Substitutions in a minibinder against a bacterial ACT domain-containing protein

Target, an ACT domain-containing protein from bacteria: MEDKKKRIAVTVIGKDEVGIVAKVAAALAESNINIVDINQKILGDEFFAMTLFADRMNADLSLNEITVRLKDSVKGMSLEVTVQDLEVFQYMHRV

Starting minibinder: PSLREALEEARERFEEQLERAAERALRRARRQGYSPRVLRSARRELEAVIQEQVEDAGRILEEAQ

Predicted complex (target, then binder):
Amino acid sequence: MEDKKKRIAVTVIGKDEVGIVAKVAAALAESNINIVDINQKILGDEFFAMTLFADRMNADLSLNEITVRLKDSVKGMSLEVTVQDLEVFQYMHRV
Amino acid sequence: PSLREALEEARERFEEQLERAAERALRRARRQGYSPRVLRSARRELEAVIQEQVEDAGRILEEAQ
Repeated sequence: MEDKKKRIAVTVIGKDEVGIVAKVAAALAESNINIVDINQKILGDEFFAMTLFADRMNADLSLNEITVRLKDSVKGMSLEVTVQDLEVFQYMHRV
Repeated sequence: PSLREALEEARERFEEQLERAAERALRRARRQGYSPRVLRSARRELEAVIQEQVEDAGRILEEAQ
């Protein structure tokens, strides 16, 4: 992808319920955020962990706004959702 | 700080954020009645998953140039 795009990681951890990946992916697509990679695992019988890597290609949203949209997409589920900027050190290098 | 130091700090911050998210999720699960045995198993698996996610983040950052 383009070298100026900020890469983000979306982390979702909690109770395994139907539709988590679909809901998160739909919210990202609606926000014009391109998914680069998904790593998910169901732990034991009932626990879910996922990190999804994405590009903020044409998105004009802040990390906070993205976080709110993602948390809303899984509202009512017992999940912890975080969004992290993975490219901050590239900007530090060039500054 | 050097570039190498900045990259190491970024990876440490990412790992710490993953660990904190995992601990919050396990604490929530405990309040919801998951047994201690299930929580211990999930914690061990999450530790392995976190290492995979830290390695994947490094690869993704290298691909971004």

All structures and binding changes here are computed rather than measured, and reflect how a model rates the interface it predicts for each variant.

1. What does E45L, in the binder's second helix, do to the starting design? Predicted binding is reduced. Binder Glu45 rests against target Leu43, so a leucine might seem a natural partner, yet the model cannot place the variant on the target with confidence. That contact does not explain the loss. The starting design remains the parent, the best design so far, from which the next variant is made and against which it is judged.

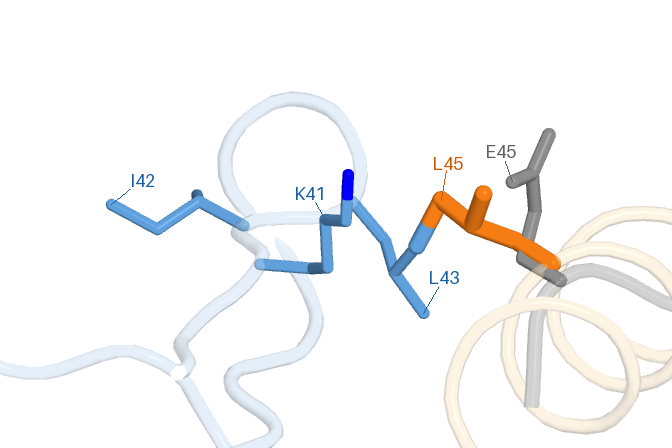
E45L beside target Lys41, Ile42 and Leu43, with the old side chain in gray, the new one in orange and target residues in blue. Only one of the repeated predictions is pictured each time, with dashes for its possible hydrogen bonds; the description keeps to bonds found in a majority of the models.

2. How does L26K, in the first helix, compare with the parent? It reduces predicted binding and is dropped. Binder Leu26 lies against the ring of target Phe47, whereas the lysine variant has no reliable bound arrangement. A likely reason is that a charged amine needs water or a polar partner, making it a poorer neighbor than leucine for this nonpolar surface.

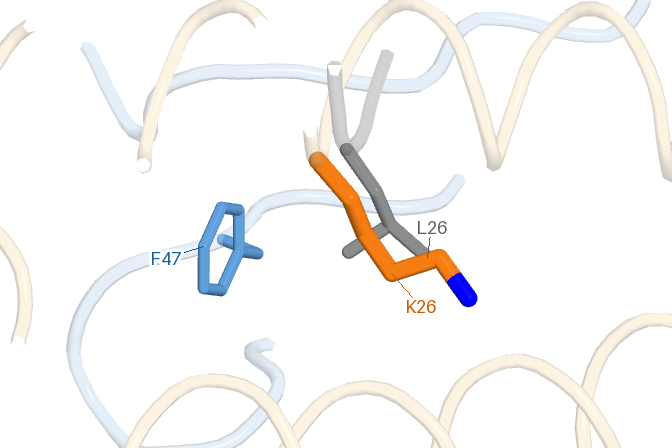
L26K shown with target Phe47.

3. What follows from Q53R in the second helix? Predicted binding is essentially unchanged. Binder Gln53 touches target Thr51 and hydrogen-bonds to it. Arginine reaches target Asn39, Thr51 and Phe53, bonds to the Thr51 backbone and forms a salt bridge with target Asp37. Meanwhile, binder Val49 loses target Lys41 and binder Leu61 loses target Leu86. The gains and losses may cancel, and the parent keeps its glutamine.

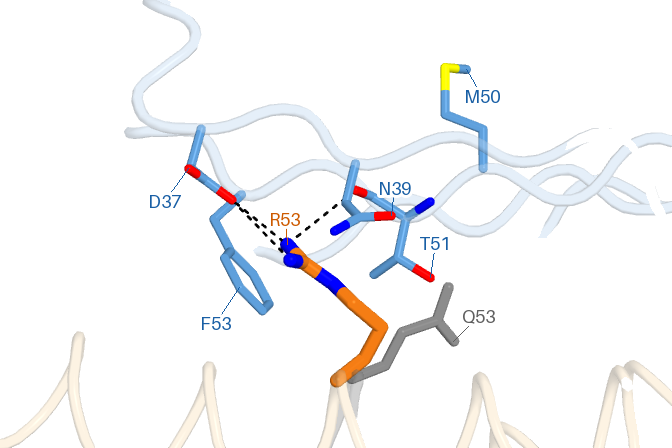
Q53R among target Asp37, Asn39, Met50, Thr51 and Phe53.

4. R28S shortens a side chain in the first helix; what is the effect? The variant has reduced predicted binding. Binder Arg28 leans on target Ser78 and pairs its positive charge with target Glu80. Serine has neither the charge nor the reach, and with it the binder's placement becomes uncertain. Losing the salt bridge is a plausible cause, and Arg28 stays.

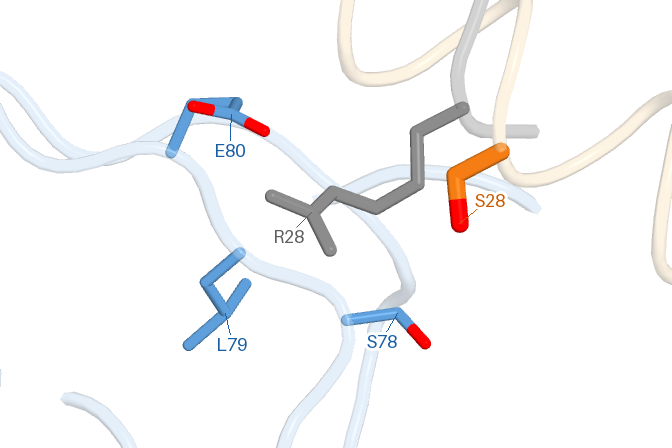
R28S next to target Ser78, Leu79 and Glu80.

5. Toward the end of the second helix, what comes of I60R? Predicted binding falls, so the substitution is set aside. Binder Ile60 sits against target Arg7 and Phe53, and no trustworthy complex is predicted once it is replaced. Isoleucine can cover both an aromatic ring and the hydrocarbon stem of an arginine. An incoming arginine would instead bring positive charge near target Arg7, which probably repels it.

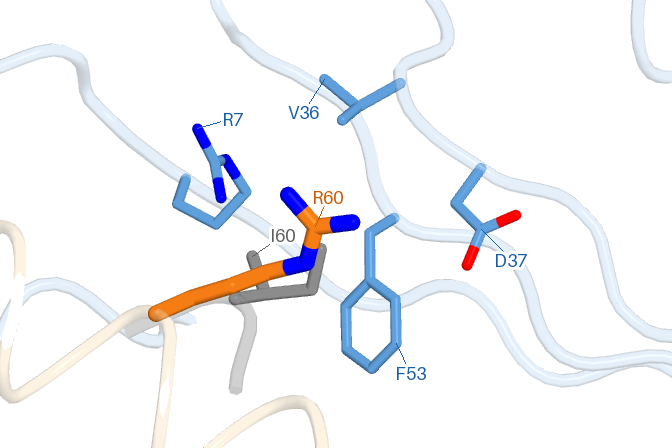
I60R with target Arg7, Val36, Asp37 and Phe53.

6. Does Q17M, in the first helix, alter predicted binding? Yes, it is reduced. Binder Gln17 lies alongside target Gln84, while the methionine variant is not confidently docked. The old and new side chains are similar in length, so the polar amide may be what suits this spot. The parent shows no hydrogen bond to the target here, however, which leaves that explanation tentative. Gln17 is retained.

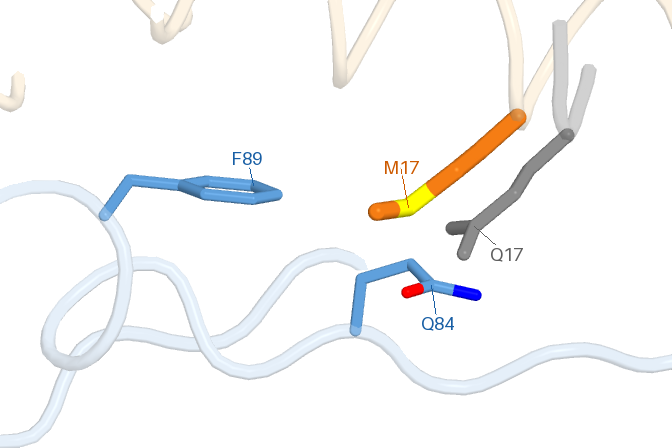
Q17M near target Gln84 and Phe89.

7. What happens when Q53W puts an aromatic side chain in the second helix? Predicted binding is improved. Binder Gln53 gives up its hydrogen bond to target Thr51, and the tryptophan spreads across target Asn39, Ala49, Met50 and Thr51. Elsewhere, binder Asp56 loses touch with target Phe53. A broad, flat ring covering these strand residues appears to be worth more than what is lost. This variant becomes the parent.

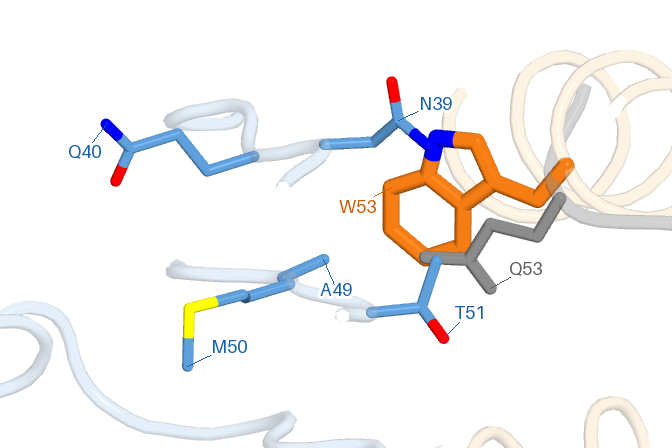
Q53W with target Asn39, Gln40, Ala49, Met50 and Thr51.

8. With Trp53 in place, what does A57V do one turn farther along the helix? It greatly improves predicted binding. Both alanine and valine meet target Phe53, but valine's extra methyl groups probably fill the space beside the ring more snugly. Binder Arg13 also gains a hydrogen bond to the backbone of target Glu87, while binder Asp56 loses its bond to target Asn39, so a shift in the binder's seating may contribute. The parent now carries Q53W and A57V.

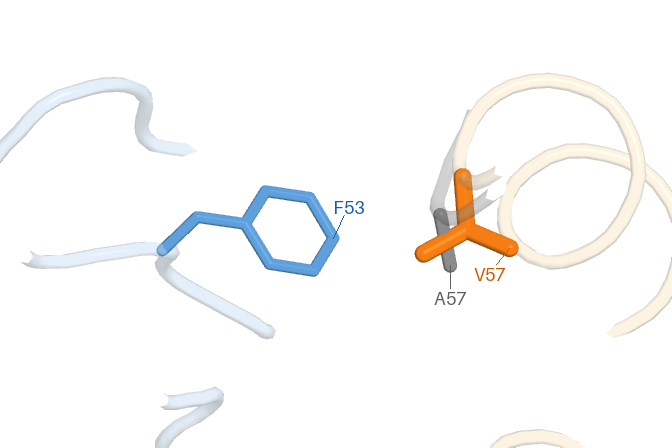
A57V beside target Phe53.

9. How does this parent respond to A29K, late in the first helix? Predicted binding is sharply reduced. The small methyl group of binder Ala29 tucks against target Phe47, and with lysine there the model finds no convincing way to seat the binder. Bulk, charge or both could be responsible, although the similar direction of L26K suggests that lysine is a poor fit around this ring. Ala29 is kept.

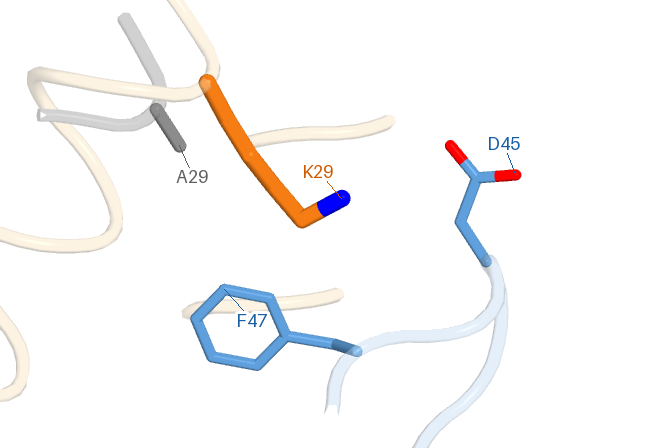
A29K near target Asp45 and Phe47.

10. What is the result of F14E in the first helix? A large reduction in predicted binding follows, and the parent stands. Binder Phe14 nestles among target Ala9, Phe53, Gln84 and Leu86, a mostly nonpolar patch. The glutamate variant yields no dependable complex. Presumably it both removes the ring that covers the patch and introduces a carboxylate that is costly to take out of water.

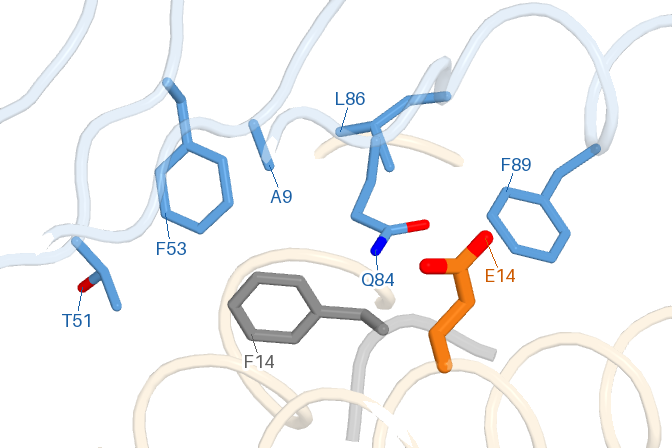
F14E among target Ala9, Thr51, Phe53, Gln84, Leu86 and Phe89.

11. Y34F removes a hydroxyl from the loop between the helices; how does the variant fare? Its predicted binding is about the same as the parent's. Binder Tyr34 contacts target Glu46 and Phe47, and phenylalanine keeps those neighbors while adding target Lys15. Binder Phe14 also picks up target Thr51, and binder Leu46 picks up target Phe47. The hydroxyl seems dispensable, but the added contacts bring no clear benefit, so Tyr34 remains.

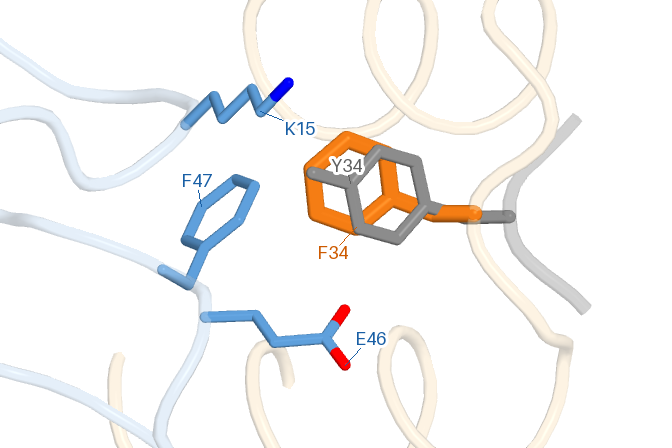
Y34F alongside target Lys15, Glu46 and Phe47.

12. What does F14I, an exchange of one hydrophobic side chain for another, produce? Predicted binding is greatly reduced. Isoleucine keeps target Gln84 and reaches Phe89, but loses Ala9, Phe53 and Leu86. Binder Leu7 parts from target Val88, and binder Arg13 and Arg24 lose their hydrogen bonds to target Glu87 and Thr82, respectively. New contacts, including a salt bridge from binder Glu52 to target Lys41, do not compensate. Together with F14E, this suggests that the site needs the ring's size and shape as well as its nonpolar character. Phe14 stays.

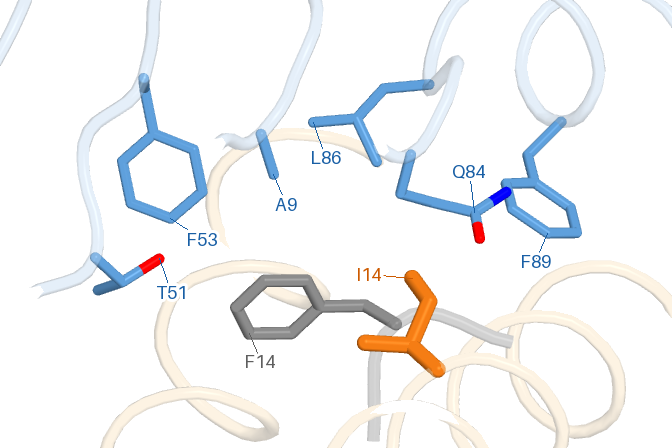
F14I with target Ala9, Thr51, Phe53, Gln84, Leu86 and Phe89.

13. Where does W53N, in the second helix, leave predicted binding? It is much reduced, and the tryptophan is kept. In the current parent, binder Trp53 spans target Asn39, Gln40, Ala49, Met50 and Thr51, whereas the asparagine variant cannot be positioned reliably. A short amide probably leaves most of this surface uncovered. Since the long arginine only matched glutamine earlier, breadth and aromatic character seem more useful here than length alone.

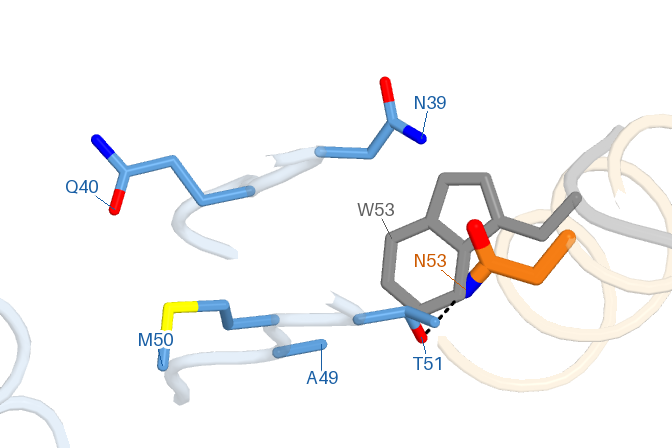
W53N beside target Asn39, Gln40, Ala49, Met50 and Thr51.

14. What is the effect of L18A in the first helix? Predicted binding holds roughly steady. Binder Leu18 rests on target Thr11, while alanine only grazes target Ile13. Binder Trp53 now contacts Thr11 and leaves target Asn39, which regains its hydrogen bond with binder Asp56. Binder Arg13 loses its bond to target Glu87, and binder Phe14 loses target Phe53. The rearrangement may offset the missing leucine, but it offers no advantage and is not carried forward.

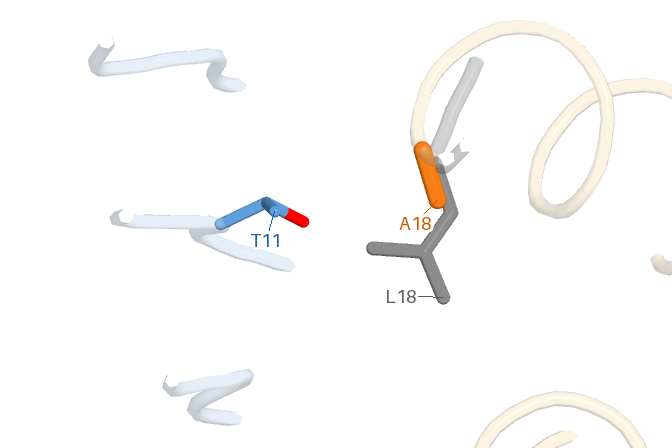
L18A shown with target Thr11.

15. At the binder's amino terminus, what does P1A do? It leaves predicted binding effectively unchanged. Binder Pro1 only brushes target Gln90 and Tyr91, and alanine makes no consistent contact at all. Binder Phe14 gains a contact with target Thr51, without evident benefit. The first position is probably too peripheral for this substitution to matter, and the parent keeps its proline.

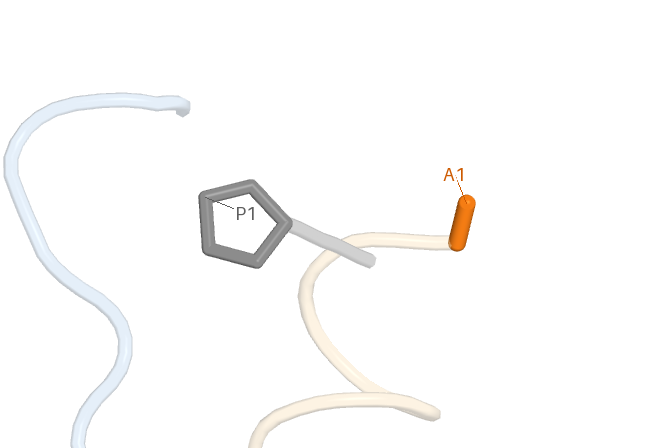
P1A with the old binder laid onto the new pose, where no target residue is close enough to draw.

16. How does A42I, early in the second helix, compare with the parent? Predicted binding improves. Binder Ala42 already touches target Phe47, and isoleucine has the same partner, so the identity of the contact does not explain the gain. A reasonable inference is that there is room here for a larger nonpolar side chain to cover more of the ring, much as proposed for A57V. The substitution is adopted.

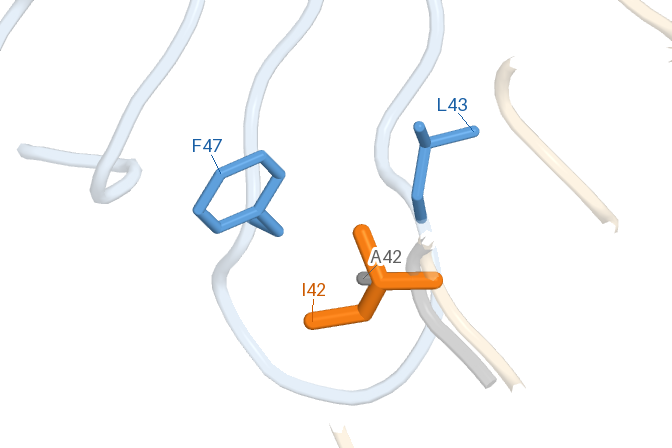
A42I next to target Leu43 and Phe47.

The best design overall is variant 16, which combines A42I, Q53W and A57V. Its predicted binding is greatly improved over the starting design, and its interface is modelled with confidence.

Final minibinder: PSLREALEEARERFEEQLERAAERALRRARRQGYSPRVLRSIRRELEAVIQEWVEDVGRILEEAQ

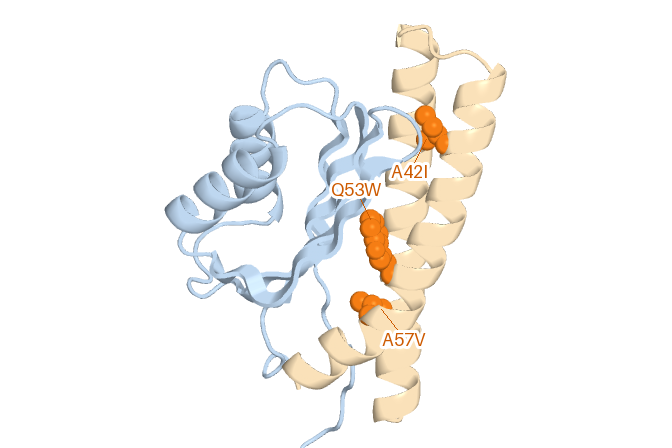
The whole final complex, with the target in pale blue, the binder in pale orange and the side chains changed by A42I, Q53W and A57V as orange spheres.

For this target, the predictions favor a binder that covers the strands with closely fitting nonpolar side chains. They favor a broad tryptophan at binder position 53, over target Asn39, Gln40 and Ala49 through Thr51, and a phenylalanine at position 14, among target Ala9, Phe53, Gln84 and Leu86. Target Phe53 is well served by the branched binder residues Val57 and Ile60, and target Phe47 by binder Ile42 and the small Ala29, with leucine preferred to lysine at position 26. Around these, the predictions favor keeping binder Arg28 opposite target Glu80, Gln17 beside target Gln84 and Glu45 beside target Leu43. Binder positions 1, 18 and 34 tolerate the substitutions tried.

The predictions disfavor lysine at binder positions 26 and 29, arginine at 60, glutamate or isoleucine at 14, asparagine at 53 and serine at 28. They also argue against adding hydrophobicity indiscriminately, as E45L and Q17M show: extra nonpolar bulk is favored where it appears to fit against a target ring or across the face of the strands.